Engineer: The target is a TcpQ domain-containing protein from Gammaproteobacteria.

Target sequence: MPQVWTAEVGSTLRDSVEEWAKKARWRVIWAQEDLNYPIKAPLHFEGSFQEAIEQLFPLYDNAPRSFVVNGSEGSQSVLYVAERKKK

Starting minibinder sequence: MSKEEELKEAIKKLENILKNVPALKPYKKYYKKFLKLIFKDSKKAKKKAVKYLKKFLNKVKEVGLPNNNEEYIKKRVIAFVGSEEDVEELIN

Predicted starting complex, target first:
């Protein structure tokens, strides 16, 4: 049965990601402390934690400040979230 | 990249938004009508597609994502259609 991941109005993008990661037993490195967005409408995603992350962040691709997101599995599962540098 | 290819990329972003934002589900009909009409080789079809897109984008704006997806998509549709008369709904 696929998992469902939700972001609720009143939360933030970072809080939602950290909450999901805790449930999935992933650690989060949020490299840019001042980079965050409020959740203004409910968001729903189906799949693994990784699939939810891959669907979530593209919603923010056209935001004024956007993200680079990398996951690493191994002895520890770590999600790295940083600001996308403009080229 | 061709104007058509750029529009198809913008459509993929719209589909991701529609898929993952439940508040937009009641408005899926406008998106579907836009998609069915925008690639037809008919001025009348493109003008109608633009009307449906405008209705859908008004609802996307209300969702409040911190981005200019509406402008991103509008620009690609305007470039693809190429006629001021046919895209008047998106400009105004």
């Amino acid at each position: 049965m696929p998992q469902v991941w939700t972001a609720e109005v009143g939360s933030t993008l970072r809080d939602s990601v950290e909450e999901w990661a805790k449930k999935a037993r992933w650690r989060v490195i949020w490299a840019q402390e001042d980079l965050n967005y409020p959740i203004k409408a409910p968001l729903h995603f189906e799949g693994s934690f990784q699939e939810a992350i891959e669907q979530l962040f593209p919603l923010y691709d056209n935001a004024p400040r956007s993200f680079v997101v990398n996951g690493s599995e191994g002895s520890q599962s770590v999600l790295y979230v940083a600001e996308r540098k403009k080229k | 990249m061709s104007k058509e290819e750029e529009l198809k990329e913008a459509i993929k972003k719209l589909e991701n938004i529609l898929k993952n934002v439940p508040a937009l589900k009641p408005y899926k009909k406008y998106y579907k009508k836009f998609l069915k009409l925008i690639f037809k080789d008919s001025k009348k079809a493109k003008k109608k597609a633009v009307k449906y897109l405008k209705k859908f984008l008004n609802k996307v704006k209300e969702v409040g994502l911190p981005n200019n997806n509406e402008e991103y998509i509008k620009k690609r549709v305007i470039a693809f259609v190429g006629s001021e008369e046919d895209v008047e709904e998106l400009i105004n």

Analyst: Every structure and effect here is computed rather than measured, resting on a model's assessment of the predicted interface.

Engineer: The first round makes the substitutions K13A and Y72R in the binder. What happens?

Analyst: Predicted binding is weaker, so the starting design stays as the reference, the best so far. In helix 1, K13 forms a salt bridge with the target's D61, while alanine makes no lasting contact. In helix 4, arginine rests against target N62 as the tyrosine does, and binder N67 gains packing with target Y60. The lost charge pair may matter, but either substitution could be responsible.

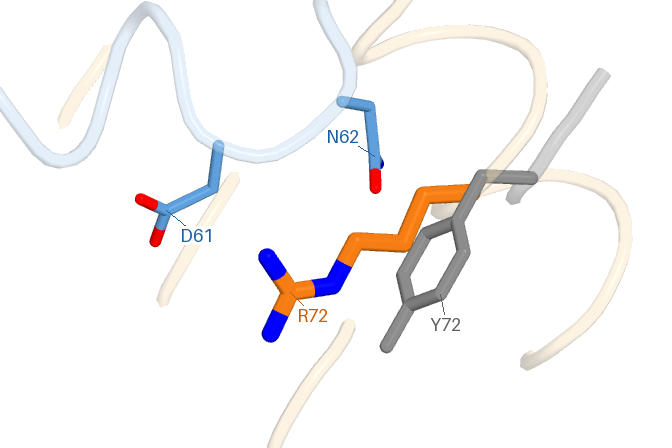
Y72R near target D61 and N62, with the old side chain gray, the new one orange and target residues blue. Only one of the repeated predictions is pictured each time, with dashes for its possible hydrogen bonds; some don't hold up in repeat predictions, and the text doesn't count them.

Engineer: What about P66M and N67V, in the binder's loop between helices 3 and 4?

Analyst: The pair is predicted to be harmful. P66 lies against the target's Y37 and Y60, and methionine keeps only Y60. N67 hydrogen bonds to the backbone of target L59 and touches N62 and A63, none of which valine holds. Proline's rigid ring often sits well on aromatic rings, so a flexible chain may suit this spot less.

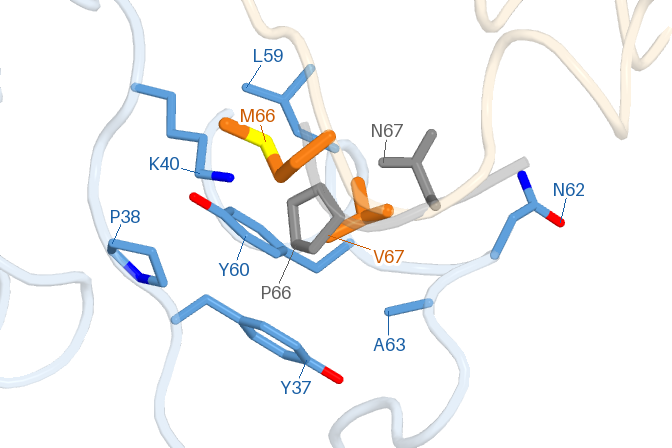
P66M and N67V with target Y37, L59, Y60, N62 and A63.

Engineer: And N16E together with P66K?

Analyst: Predicted binding is much weaker, and the binder can no longer be placed reliably. In the reference, its N16 only grazes target Q55, P58 and L59, while P66 sits against the two target tyrosines. A charged lysine is plausibly a poor partner for that patch, though the glutamate may contribute.

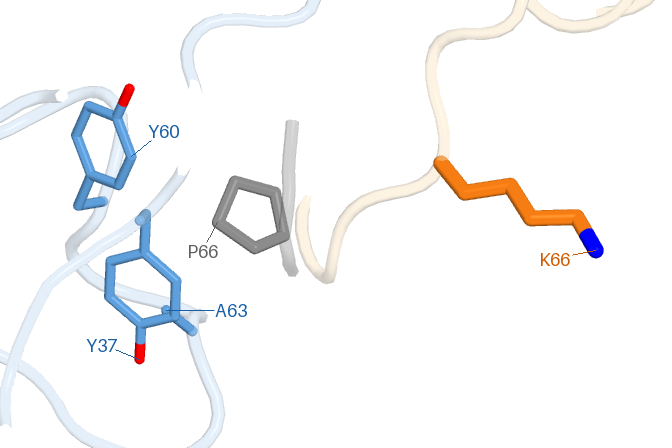
P66K, overlaid on the reference pose, with target Y37, Y60 and A63.

Engineer: How does the binder fare with P22S in helix 2 and V63Y in helix 3?

Analyst: These are expected to reduce affinity. P22 normally leans on the target's H44, and V63 on its A41. The variant's position is uncertain, so its contacts are unknown. Serine may offer too little nonpolar surface, or tyrosine may be too bulky.

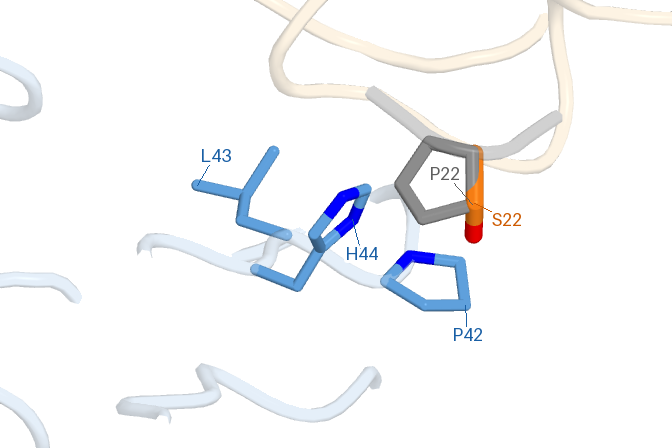
P22S beside target P42, L43 and H44.

Engineer: Next come K13Q and N16K, both in helix 1.

Analyst: Together they are predicted to strengthen binding, and this design becomes the reference. Q13 trades the salt bridge to target D61 for a hydrogen bond to the backbone of target P58, while K16 brushes P58 and L59. Binder N20 gains hydrogen bonds to target Q55 and the H44 backbone, binder K19 loses its bond to Q55, and binder P66 picks up target A63. The salt bridge appears dispensable, and the benefit may lie in these rearranged hydrogen bonds.

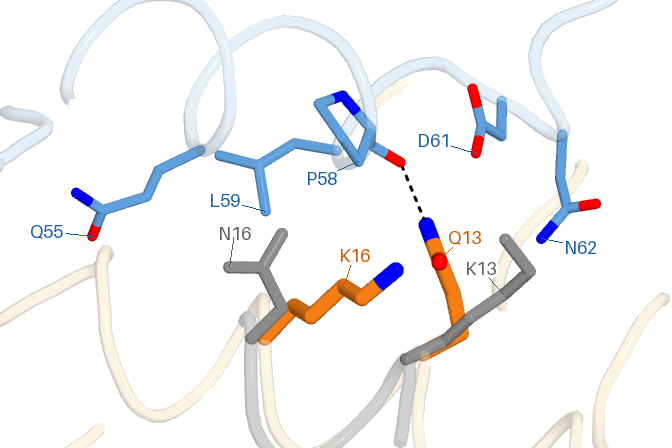
K13Q and N16K with target Q55, P58, L59, D61 and N62.

Engineer: On that reference, what do K61E and N67G do?

Analyst: Predicted binding is stronger, and both are carried forward. Binder position 61, in helix 3, has no stable target contact before or after. N67 has none in this reference either, and glycine just skims target N62, A63 and P64. Nearby, binder L65 gains packing against target L59, while binder N68 lets go of target N62 and A63. Glycine allows unusual backbone angles and may help the loop settle, though an effect of the charge reversal cannot be excluded.

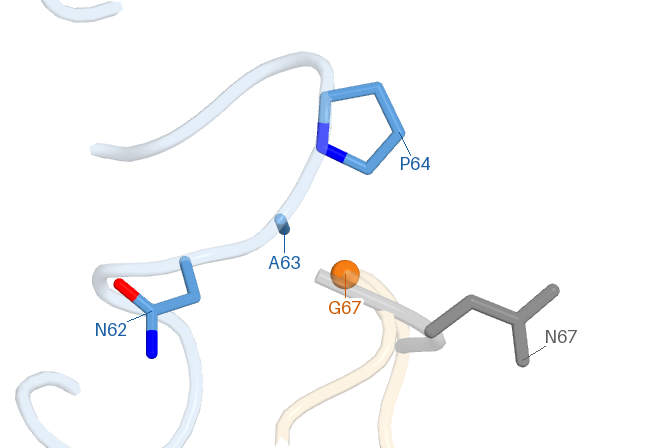
N67G next to target N62, A63 and P64.

Engineer: Suppose the binder takes G67N along with N69L.

Analyst: That is predicted to be very harmful. N67 bonds to the backbone of target L59 and touches N62, but leucine cannot make the hydrogen bond that N69, in helix 4, offers target N62. Binder Q13 also loses its bond to target P58. The new loop contacts apparently do not make up for what is lost.

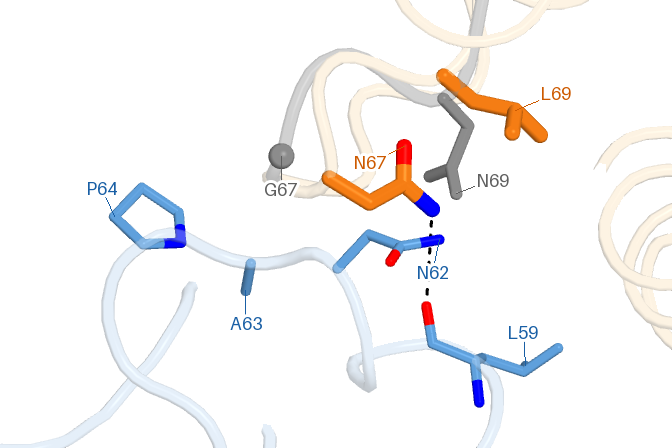
G67N and N69L with target L59, N62, A63 and P64.

Engineer: What if Q13K and G67N put two starting residues back?

Analyst: Expect them to reduce affinity sharply, according to the prediction. K13 recovers the salt bridge with target D61 in place of the bond to P58, and N67 again engages target L59 and N62. Meanwhile binder L65 comes off target L59. Attractive polar contacts seem to be no guarantee when they come at the cost of other interactions.

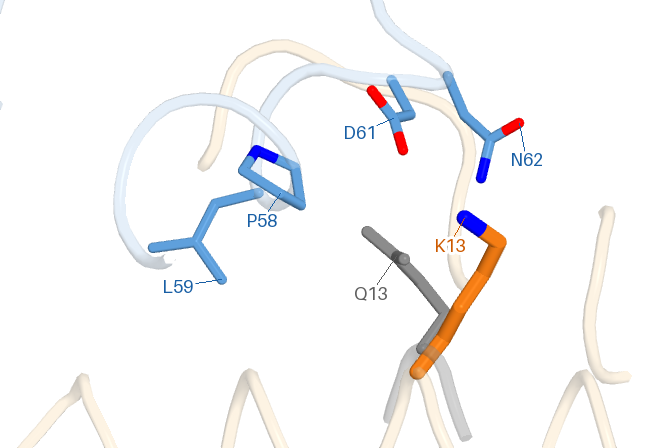
Q13K with target P58, L59, D61 and N62.

Engineer: This round combines V21L with G67N. Where does that lead?

Analyst: To far weaker predicted binding, with no dependable docking arrangement. Binder V21, in the loop after helix 1, lightly touches target P42 and L43. Leucine might crowd that spot, but G67N is shared with the previous two rounds, which casts suspicion on losing the glycine.

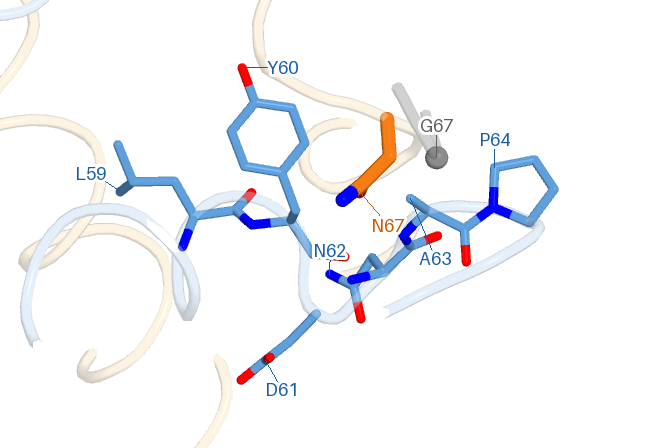
G67N, overlaid on the reference pose, with target residues L59 through P64.

Engineer: How about two lysines in the binder, N20K and P66K?

Analyst: They are predicted to weaken binding greatly, and the model cannot settle on a pose. In the reference, N20 pairs backbone to backbone with target H44, makes further hydrogen bonds to that backbone and to Q55, and lies against F45. Asparagine's short amide both donates and accepts hydrogen bonds, which lysine's side chain cannot imitate. The proline that meets target Y37, Y60 and A63 goes too, so two likely anchors change at once.

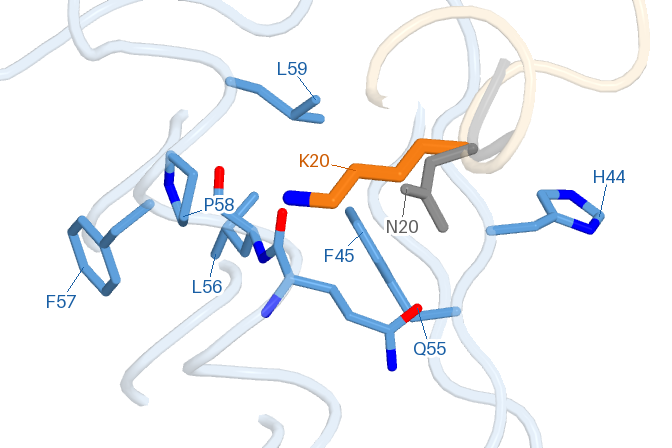
N20K, overlaid on the reference pose, with target H44, F45 and Q55 through L59.

Engineer: What comes of N69S and Y72H in helix 4?

Analyst: Predicted binding is weaker. The shorter serine scarcely reaches target N62, to which N69 hydrogen bonds. Histidine keeps the tyrosine's packing on that residue, but binder L65 loses contact with target L59. The missing bond is a reasonable explanation, consistent with the round containing N69L.

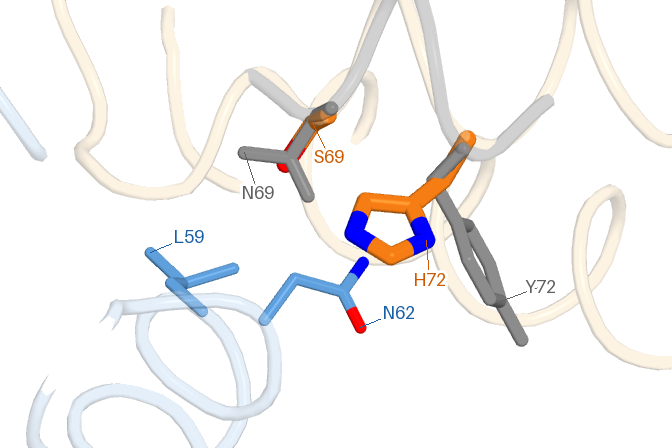
N69S and Y72H near target L59 and N62.

Engineer: And two arginines, L65R and Y72R?

Analyst: This pair is predicted to be severely harmful, leaving no trustworthy pose. Binder L65 nestles against target L59 and Y60, where a charge would probably be costly to bury. Y72R, facing target N62, also appears in the unfavorable first round, so it may share the blame.

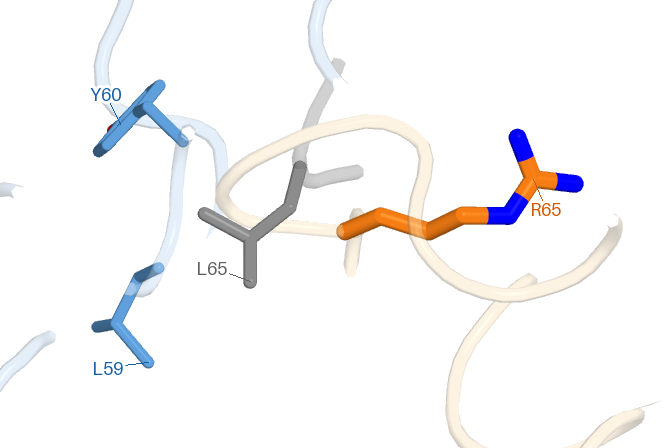
L65R beside target L59 and Y60.

Engineer: What is the result for G67N with Y72F?

Analyst: The combination is expected to reduce affinity substantially. Phenylalanine still meets target N62, but N67 finds no steady partner, and binder L65 loses both target L59 and Y60. With the ring contact preserved, a disturbed loop seems a likelier cause than the missing hydroxyl.

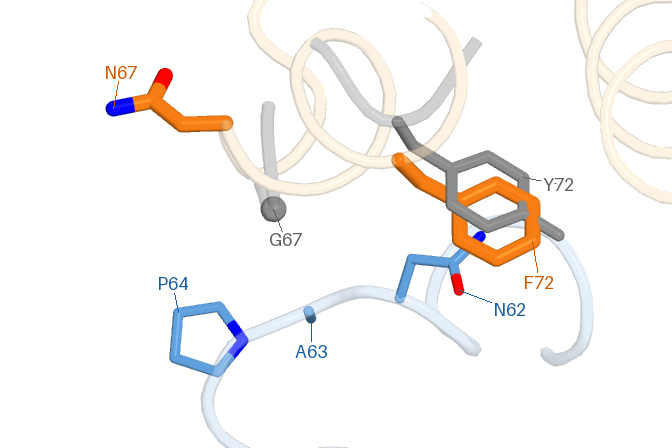
G67N and Y72F with target N62, A63 and P64.

Engineer: Now take G64Q and S83G, both in binder loops.

Analyst: They are expected to enhance affinity, and both enter the reference. G64 hardly reaches target K40, whereas glutamine has a side chain long enough to lie against it. Binder position 83 makes no sustained target contact either way. The added packing is the visible explanation, although the two substitutions are not tested separately.

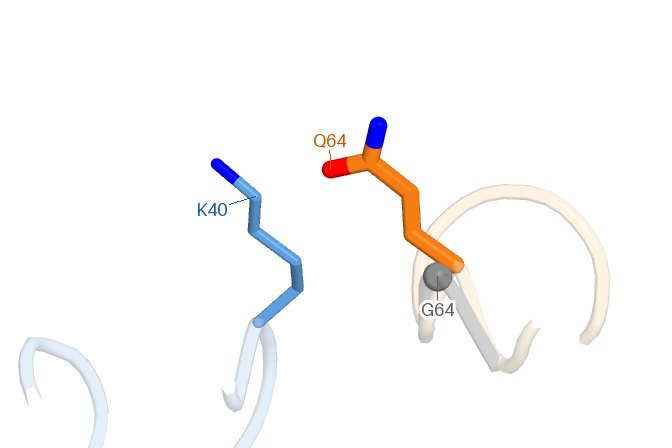
G64Q next to target K40.

Engineer: From there, what do P66K and G67N give?

Analyst: Much weaker predicted binding, and the binder's placement becomes unclear. They remove both the proline that meets target Y37, Y60 and A63 and the glycine beside it. A rigid residue followed by a permissive one may be what shapes this loop to the target.

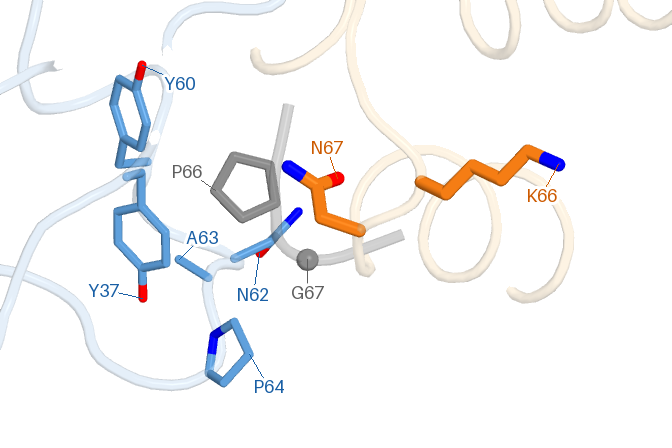
P66K and G67N, overlaid on the reference pose, with target Y37, Y60, N62, A63 and P64.

Engineer: How does N20K do when paired with N68Y?

Analyst: The two are predicted to weaken binding drastically, and no reliable complex emerges. Binder N68 has no persistent target contact in this reference, whereas N20 ties together target H44, F45 and Q55. Disrupting that network is the simpler inference, though tyrosine could also upset the loop.

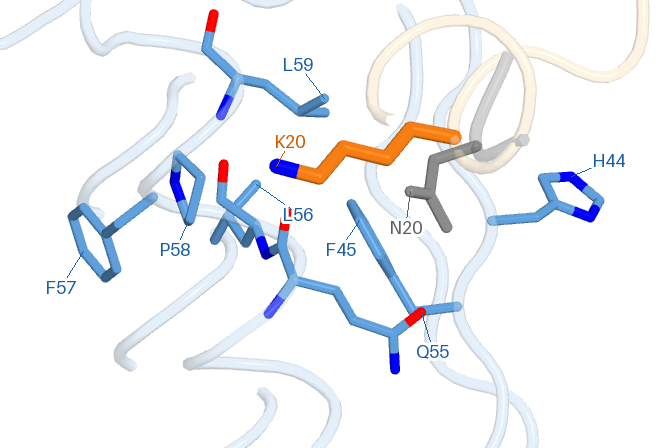
N20K, placed on the reference pose, among target H44, F45 and Q55 through L59.

Engineer: What about V21A and Y72W?

Analyst: They are predicted to be harmless, with no real gain, so the reference stays. Alanine still grazes target P42 and L43, giving up only valine's faint touch on A41. Tryptophan rests on target N62 as tyrosine does. Both binder positions seem to have some latitude.

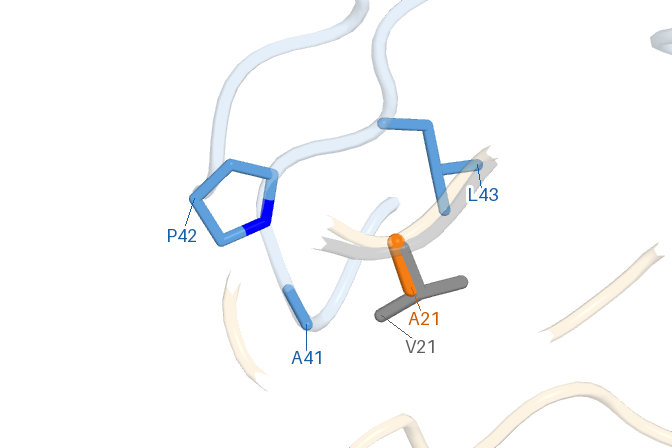
V21A with target A41, P42 and L43.

Engineer: And L65M with P66F?

Analyst: Predicted binding is far weaker. Methionine contacts target L43 instead of leucine's partner Y60. Phenylalanine lies on target L59 and Y60, giving up proline's contacts with Y37 and A63. Elsewhere, binder K16, N20 and Q64 lose their respective contacts with target P58, Q55 and K40. Both new residues are hydrophobic, which suggests that shape matters here as well as nonpolar character.

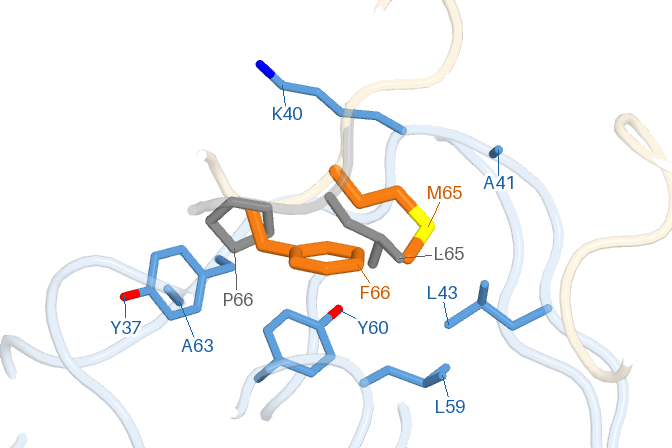
L65M and P66F with target Y37, K40, L43, L59, Y60 and A63.

Engineer: Which design is best overall?

Analyst: The one from round fourteen, carrying K13Q, N16K, K61E, G64Q, N67G and S83G. Its predicted binding is far stronger than the starting design's, and its interface is modelled with confidence.

Final sequence: MSKEEELKEAIKQLEKILKNVPALKPYKKYYKKFLKLIFKDSKKAKKKAVKYLKKFLNKVEEVQLPGNNEEYIKKRVIAFVGGEEDVEELIN

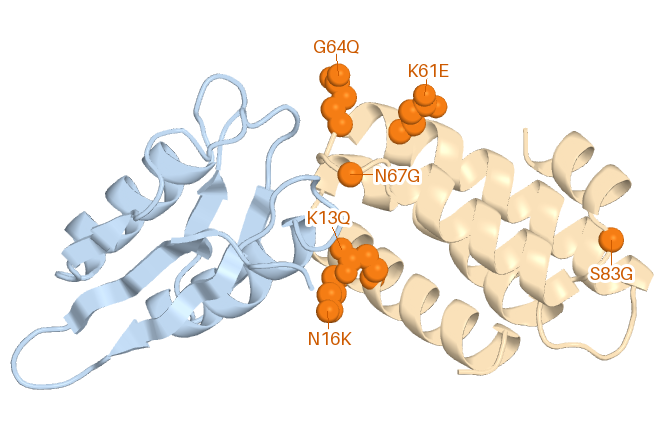
The whole final complex, with the target pale blue, the binder pale orange and side chains that differ from the start as orange spheres.

Engineer: So what does this target want from a binder?

Analyst: The predictions favor two main areas of contact, though paired substitutions make each single preference an inference. Around helix 1, they favor asparagine at binder position 20 to engage target H44, F45 and Q55, with glutamine at 13 and lysine at 16 meeting target P58. Proline at 22 adds compact packing on target H44.

In and around the loop after helix 3, they favor valine at binder position 63 against target A41, glutamine at 64 along target K40, leucine at 65 on target Y60, and proline at 66 against target Y37, Y60 and A63. Glycine is preferred at 67 despite touching little: every variant restoring asparagine has much weaker predicted binding. In helix 4, a hydrogen-bonding asparagine at 69 and an aromatic ring at 72 suit target N62.

The predictions argue against lysine at binder positions 20 and 66, arginine at 65, larger hydrophobic replacements for the loop's proline, and removing the amide at 69. They also discourage restoring a salt bridge or hydrogen bond at the expense of the loop's fit against the target.